A tryptophan in a loop of the target, a bacterial HutD-family protein, is the most distinctive residue of the site considered here, which also takes in a second loop bearing prolines and phenylalanines. The binder is an 87-residue miniprotein. All structures are computed, and each mutation's effect on binding is judged by how a model scores the interface, with nothing measured.

Target sequence: MRYLQKSTYTSMPWKNGGGITTEIIVHPANASMADFDWRISMADVAQDGPFSIFPGIDRTLCILEGAGMSLSIDEREPVVLAMDSDPLPFAADVPVNAVLTGGSIVDLNVMSRRGHYAHRVERHRGALTVRSAASTMTIIFATDPVTVSSGSEIMHLQRRDSLLLERGAGFTAQAIEKDGRFFVVTFDQV

Starting binder: MSEEELEITVPKENVAMDIQEEPLILYAYLGGDRYVFQLAQEPNSYLVMGMRILKKGVETVYMNVIPEENVEETPDGDIILRLPKER

Structure prediction before any mutation:
Amino acid sequence: MRYLQKSTYTSMPWKNGGGITTEIIVHPANASMADFDWRISMADVAQDGPFSIFPGIDRTLCILEGAGMSLSIDEREPVVLAMDSDPLPFAADVPVNAVLTGGSIVDLNVMSRRGHYAHRVERHRGALTVRSAASTMTIIFATDPVTVSSGSEIMHLQRRDSLLLERGAGFTAQAIEKDGRFFVVTFDQV
Amino acid sequence: MSEEELEITVPKENVAMDIQEEPLILYAYLGGDRYVFQLAQEPNSYLVMGMRILKKGVETVYMNVIPEENVEETPDGDIILRLPKER
């Protein structure tokens, strides 16, 4: 297990003061925005605007805080993403524009390079047990405090901490609070 | 020393900022095709990714790190982008 405390994340305030981007983890380590295989980040967003286009990248977006946003993905009808919405997967290499629905938000952003990795993002409440899978990389992201056990190891995550499991490891996650929530992010080489 | 450079003038209405990652986003129409140039700022330079917008997806046509002075904002808010040839 590799514990990623939120105090160790790399944060980049925007020059215009409109937000902050926080990188949780990137693969390969120290990869740039041009050459990463997968990446998990958060953004504090106070303005409407477009998304950057990332050739050959798939993205999943989740609202962690705030009312949410309305997303215009390519030429499709707008989709509203709120805190109670399921994680929303979409291609990161098409035009996307967002309009905030009720003030600033914080989101969780998961990206992977199509053809190299596939990812899934799931929100869970309370408890979850997952069996091992030989090649799967798993990151647990706590929105509420959660205890995670894998093999003989136990780790206690605070709000917005992350935990990288051993490749292929199974785990049991138990929220401290009755309906505490957490995200499970998996990456599989393709 | 300046080699041959492609110069693109992007009207201010075609300039945007990424909602999440703070890159500058420049939309251009060149030779009948639509392009997007995304500029990520570094200490004294920009990492530039240029893409042709296709009917389905995009095609990367430019990737380089360019000097900060190769990106100029005019008094009217337009952006002048000077792209050295890749290597």
């Amino acid at each position: 297990m590799r514990y990623l405390q939120k105090s160790t994340y790399t944060s980049m305030p925007w020059k215009n003061g409109g937000g902050i981007t926080t990188e949780i983890i990137v693969h390969p380590a120290n990869a740039s925005m041009a050459d990463f295989d997968w990446r998990i980040s958060m953004a504090d967003v106070a303005q409407d605007g477009p998304f950057s286009i990332f050739p050959g990248i798939d993205r999943t977006l989740c609202i962690l805080e705030g009312a949410g946003m309305s997303l215009s993905i390519d030429e499709r009808e707008p989709v509203v993403l709120a805190m109670d919405s399921d994680p929303l997967p979409f291609a990161a290499d098409v035009p996307v524009n967002a309009v905030l629905t009720g003030g600033s938000i914080v989101d969780l952003n998961v990206m992977s390079r199509r053809g190299h990795y596939a990812h899934r993002v799931e929100r869970h409440r309370g408890a979850l047990t997952v069996r091992s899978a030989a090649s799967t990389m798993t990151i647990i992201f706590a929105t509420d405090p959660v205890t995670v056990s894998s093999g003989s190891e136990i780790m206690h995550l605070q709000r917005r901490d992350s935990l990288l499991l051993e490749r292929g490891a199974g785990f049991t996650a138990q929220a401290i609070e009755k309906d505490g929530r957490f995200f499970v992010v998996t990456f599989d080489q393709v | 020393m300046s080699e041959e450079e492609l110069e693109i003038t992007v009207p201010k209405e075609n300039v945007a900022m990424d909602i999440q990652e703070e890159p500058l986003i420049l939309y251009a129409y060149l030779g009948g095709d639509r392009y997007v140039f995304q500029l990520a700022q570094e200490p004294n330079s920009y990492l530039v990714m240029g893409m042709r917008i296709l009917k389905k997806g995009v095609e990367t046509v430019y990737m380089n790190v360019i000097p900060e002075e190769n990106v100029e904002e005019t008094p009217d808010g337009d952006i002048i982008l000077r792209l050295p040839k890749e290597r």

Each variant is compared with the parent, the best design up to that point. Mutations are always in the binder.

What does V58K do, given that this strand valine rests against the target's I53 and P55? Predicted binding is weaker, and valine stays. The lysine cannot be placed reliably, so its contacts are unknown, but a charged side chain is probably a poor match for two nonpolar neighbours.

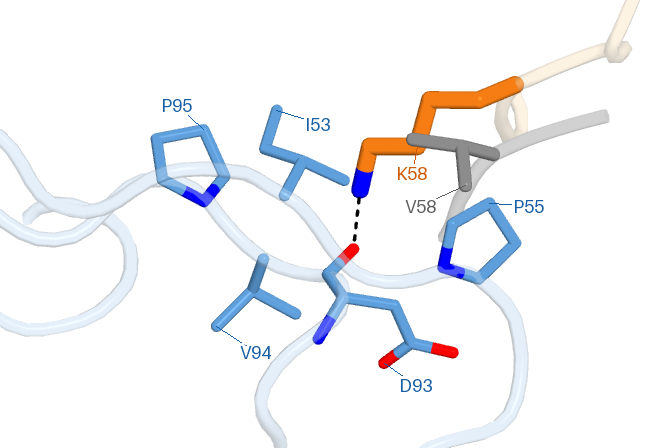
V58K is shown with the old side chain in gray, the new one in orange, and target residues, including I53 and P55, in blue. These views use one predicted model apiece and draw its polar contacts as dashes; a bond that most other predictions lack is treated as absent in the text.

The binder's loop residue I19 touches target V45 and D48 through F51, and shares a backbone hydrogen bond with P50. How does I19P fare? It is about level by the score and is not kept. Proline meets target V45, Q47, G49 and F51 but lacks the hydrogen bond. A stiffer loop may offset that loss.

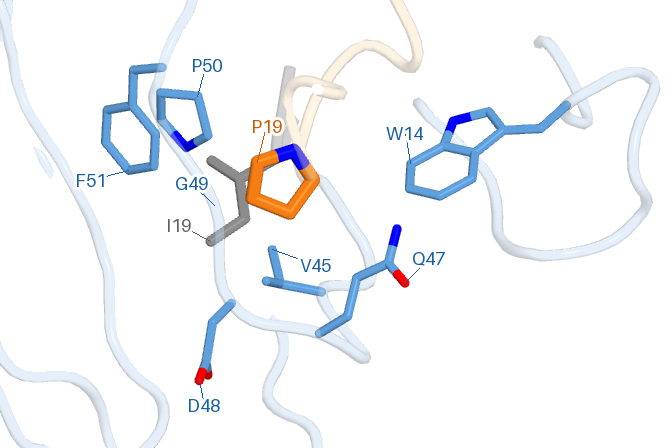
I19P appears beside target V45, Q47, G49, P50 and F51.

What follows from D18R, which replaces an aspartate that lies against target F51 and hydrogen-bonds to both the side chain and backbone of S52? The predicted effect is negative, so aspartate remains. No trustworthy pose emerges for arginine, which presumably cannot stand in for a short hydrogen-bond acceptor beside the serine.

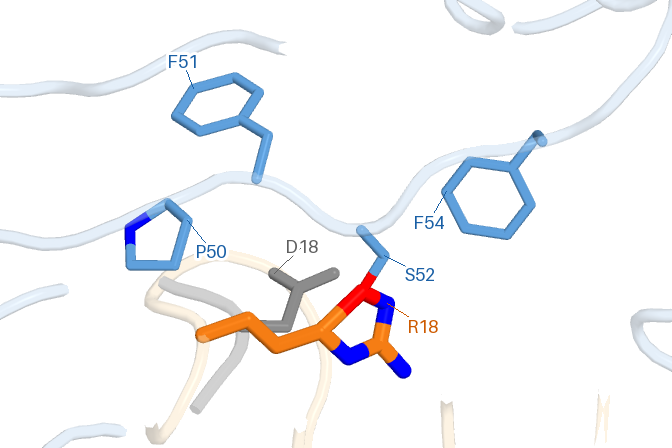
D18R is drawn with target P50, F51, S52 and F54.

Binder E22 leans on the target's tryptophan, W14, and hydrogen-bonds to the backbone of K15. What happens with E22G? Predicted binding is far stronger, and this variant becomes the parent. Glycine only grazes target W14 and T21, but hydrogen bonds appear from binder Q20 to target S41 and from binder Y46 to target K15. Removing the side chain may let the surrounding surfaces settle together.

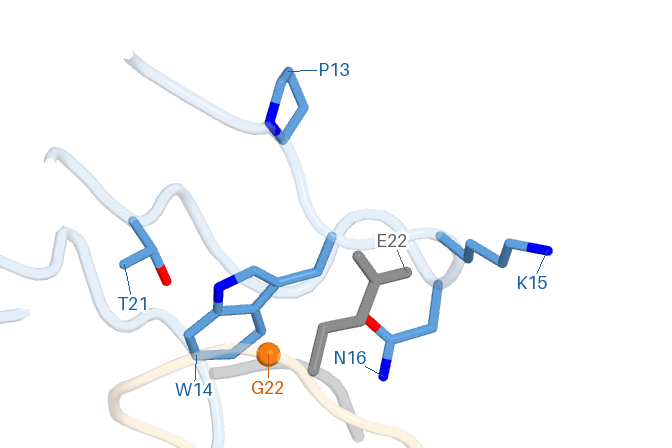
E22G is seen near target W14, K15 and T21.

With that glycine just brushing target W14 and T21, how does G22P compare? It is far inferior by the score, and glycine is retained. Proline sits against W14, while binder Q20 loses its bond to target S41. The ring probably adds unwelcome bulk and restricts a backbone that glycine leaves free.

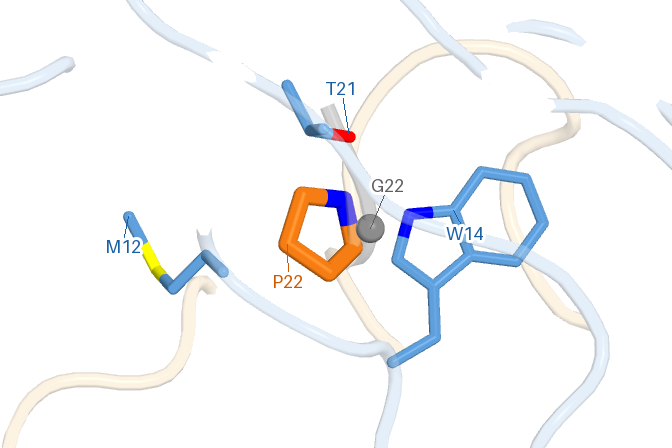
G22P is shown with target M12, W14 and T21.

In the parent, M17 lies along target W14 and N16. What is the effect of M17P? Predicted binding is weaker, leaving the parent unchanged. Proline touches target Q47 instead, and binder Q20 and E21 lose hydrogen bonds to target S41, although binder E68 gains a salt bridge to target K15. Proline likely distorts the strand as well as giving up the tryptophan contact.

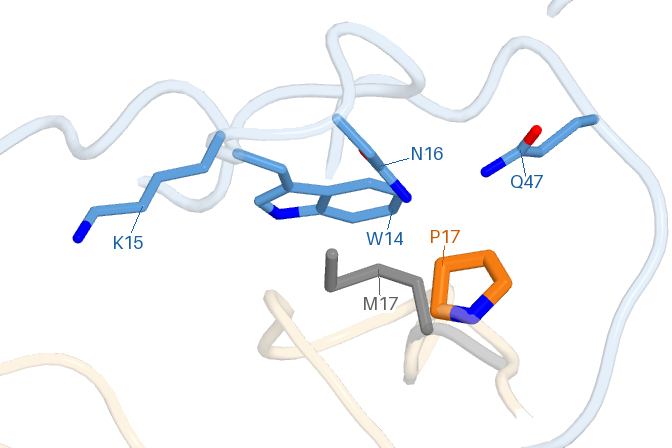
M17P is pictured among target W14, N16 and Q47.

How does M51H turn out, where the strand methionine contacts target I53 and P55? The predicted effect is positive, and the mutation is carried forward. Histidine touches the same pair, while binder M49 shifts from target P55 to A34. A compact ring may fit this edge more neatly, but the contacts do not clearly explain the gain.

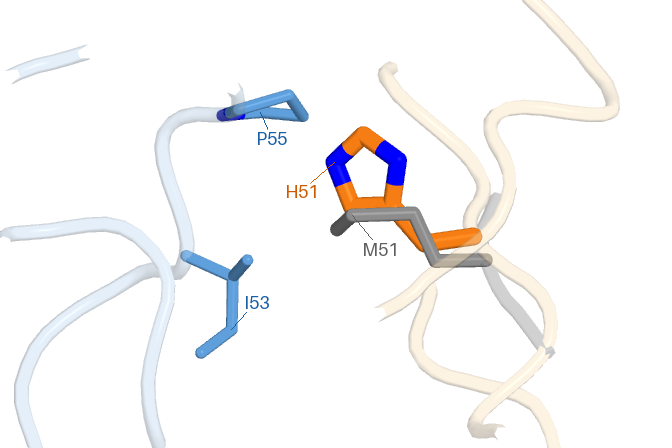
M51H is displayed against target I53 and P55.

What about M17H, again replacing the methionine next to target W14 and N16? This variant is inferior by the score and is set aside. Histidine adds a hydrogen bond to N16 but no longer reaches W14. Both replacements at this position lose the tryptophan, suggesting that methionine's flexible, nonpolar reach matters.

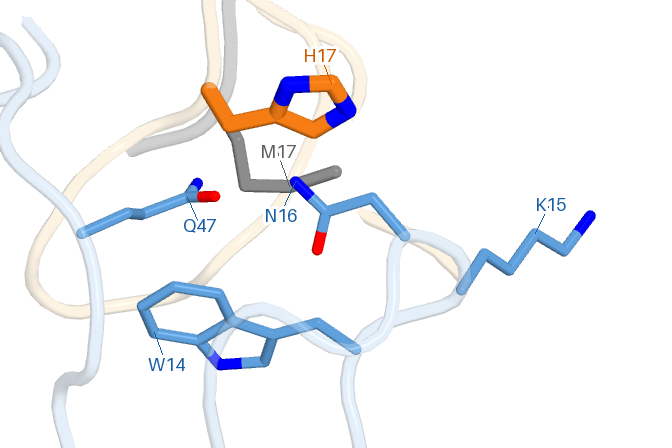
M17H appears with target W14, K15 and N16.

Binder L47, on a strand, nestles against target M33 and A34. What does L47F bring? Predicted binding is far weaker, so leucine stays. Phenylalanine keeps only A34, which binder M49 and M63 cease to touch, and M49 moves toward target F54 and P55. The rigid ring seems to disrupt a whole nonpolar cluster.

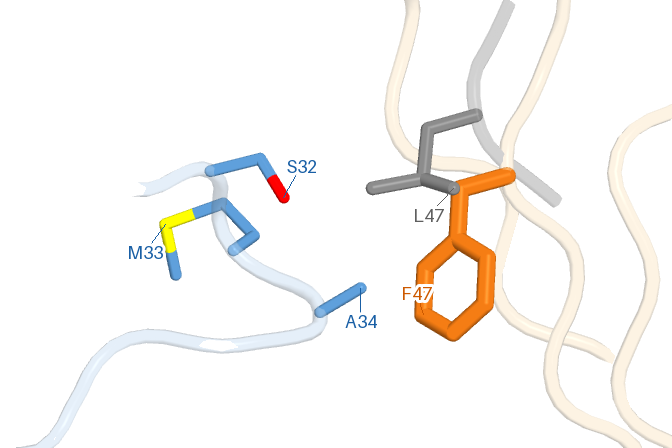
L47F is drawn beside target S32, M33 and A34.

Binder I19 now touches target W14, V45, G49 and F51, while binder P23 scarcely reaches target S52. How do I19A and P23I perform together? The pair is superior by the score, and both pass into the parent. Alanine retains G49, F51 and the backbone bond to target P50, and the new isoleucine meets target F54. That nonpolar contact could explain the gain, though this variant alone cannot separate the mutations.

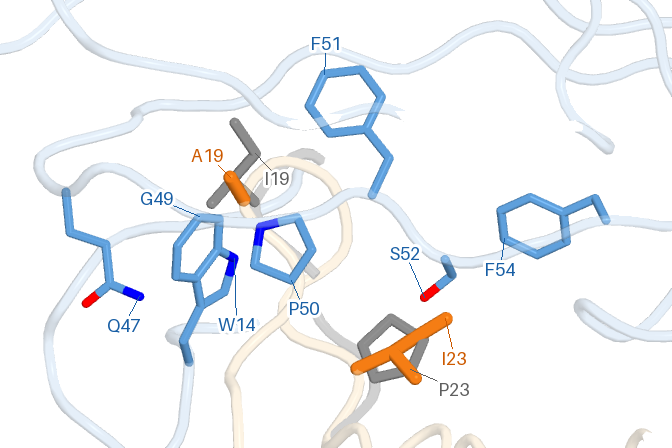
I19A and P23I are shown with target W14, G49, P50, F51, S52 and F54.

What comes of L47V, shortening the leucine that rests on target M33 and A34? The predicted effect is neutral, and the parent keeps leucine. Valine makes only glancing contact with target S32 and A34. This position apparently tolerates a smaller side chain much more readily than an aromatic one.

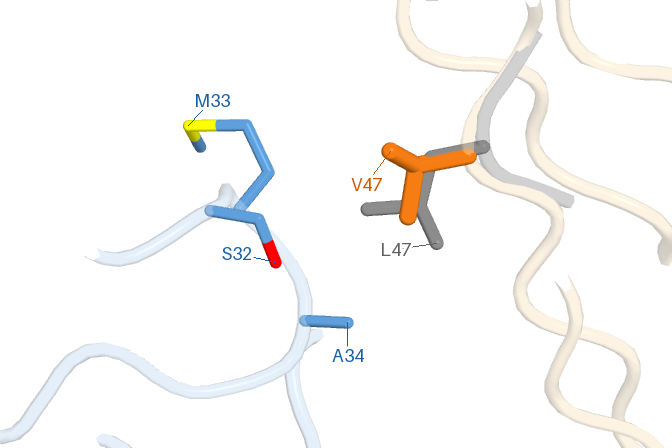
L47V is seen alongside target S32, M33 and A34.

Binder E21 touches target M33, forms a salt bridge with R39 and hydrogen-bonds to N109, while binder E68 pairs with target K15. What results from combining E21T and E68W? Predicted binding is about the same, and neither is adopted. The threonine's backbone bonds to target T21, the tryptophan skims K15, and both salt bridges disappear. New contacts from binder Q20 to target A43, R59 and D107 may compensate, but the individual effects are unresolved.

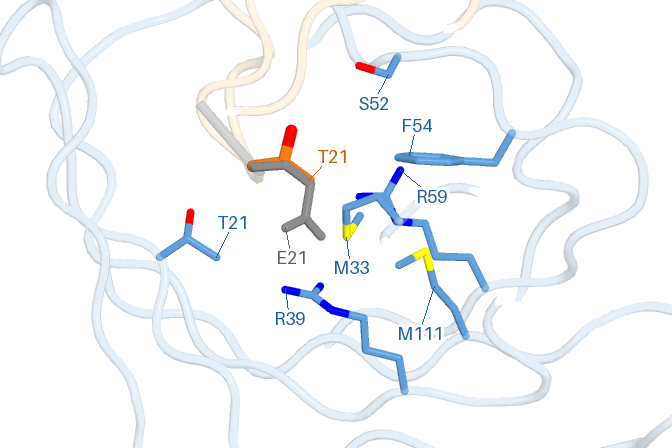
E21T is pictured with target T21, M33, R39 and R59.

Binder A19 contacts target G49 and F51 and bonds to the P50 backbone. What happens when A19I restores the isoleucine? The two are roughly equal by the score, so alanine stays. Isoleucine regains target W14 and V45 to no evident benefit. Since the side chain here makes little difference, the earlier double mutation probably owes its advantage to P23I.

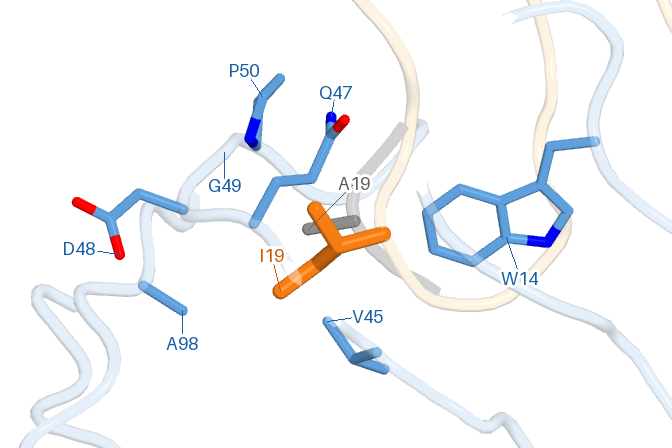
A19I appears among target W14, V45, G49 and P50.

How does G22W behave in place of the glycine that lightly touches target W14 and T21? The predicted effect is negative, and glycine remains. Tryptophan presses against target M12, W14 and T21, showing that more contact need not help. Glutamate, proline and tryptophan all trail glycine, consistent with a spot that has little room for a side chain.

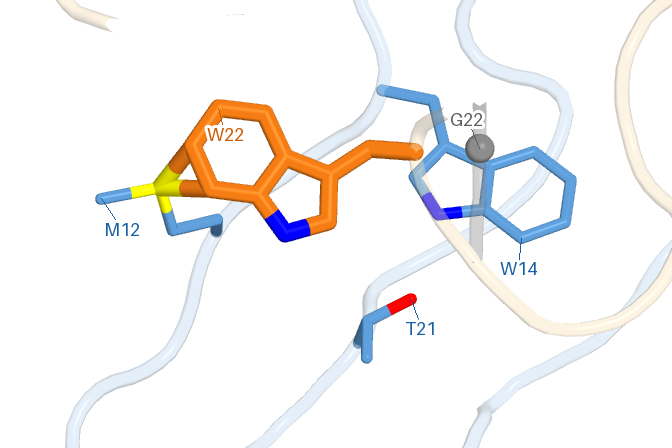
G22W is displayed with target M12, W14 and T21.

Binder M49 lies against target M33 and A34. Where does M49V rank? Predicted binding is essentially unchanged, and methionine is kept. Valine hardly reaches A34, and binder Q41 loses touch with target M12. These contacts appear dispensable, perhaps because binder L47 still covers the patch around M33.

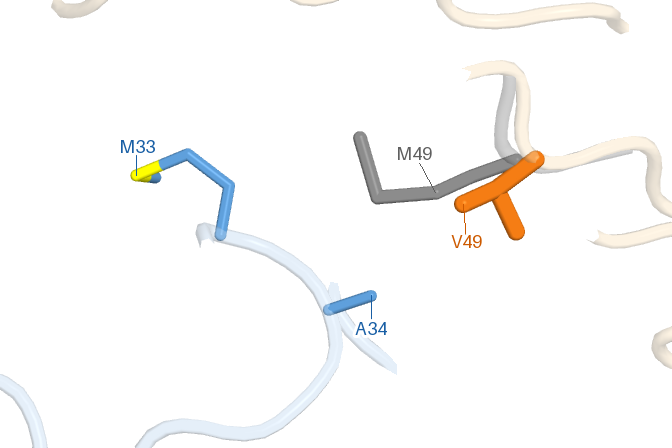
M49V is drawn next to target M33 and A34.

What does E21R do to the glutamate's position among target M33, R39 and N109? The variant is inferior by the score and is not kept. Arginine touches target T21 and M33 and hydrogen-bonds to S41, but brings its positive charge close to R39. Because neutral threonine is tolerated, at least alongside E68W, repulsion is a likelier cause than the missing salt bridge alone.

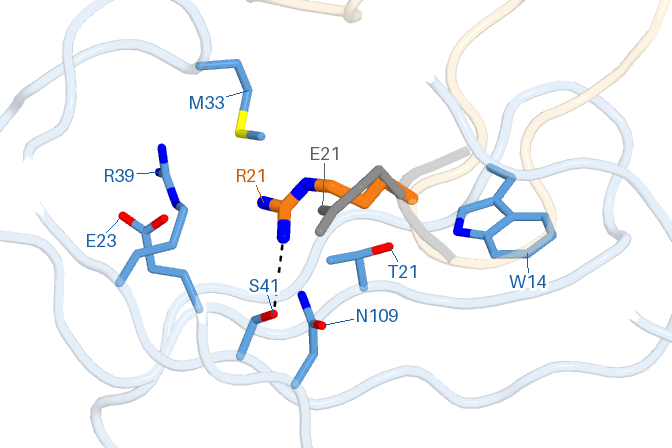
E21R is shown near target T21, M33, R39, S41 and N109.

The best design overall carries I19A, E22G, P23I and M51H. Its predicted binding is far stronger than that of the starting binder, and its interface is modelled with confidence.

Final binder: MSEEELEITVPKENVAMDAQEGILILYAYLGGDRYVFQLAQEPNSYLVMGHRILKKGVETVYMNVIPEENVEETPDGDIILRLPKER

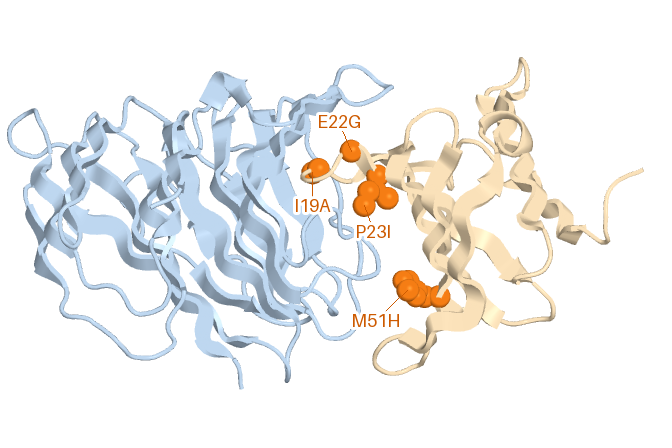
The whole final complex has the target in pale blue and the binder in pale orange, with side chains that differ from the start as orange spheres.

Against this target, the predictions favor an interface built around binder positions 17 to 23. They prefer methionine at 17 to reach target W14, aspartate at 18 to hydrogen-bond with target S52, glycine at 22 to leave room beside W14, and isoleucine at 23 against target F54. Position 19 accepts alanine, isoleucine or proline, while glutamate at 21 complements target R39 without appearing essential.

Around that stretch, they favor an aliphatic residue at binder position 47 near target M33 and A34, with histidine at 51 and valine at 58 over the target's I53 and P55. Position 49 can be methionine or valine. The changes predicted to weaken binding, and so best avoided, are positive charge at 18, 21 or 58, proline or histidine at 17, phenylalanine at 47, and a bulky or rigid residue at 22.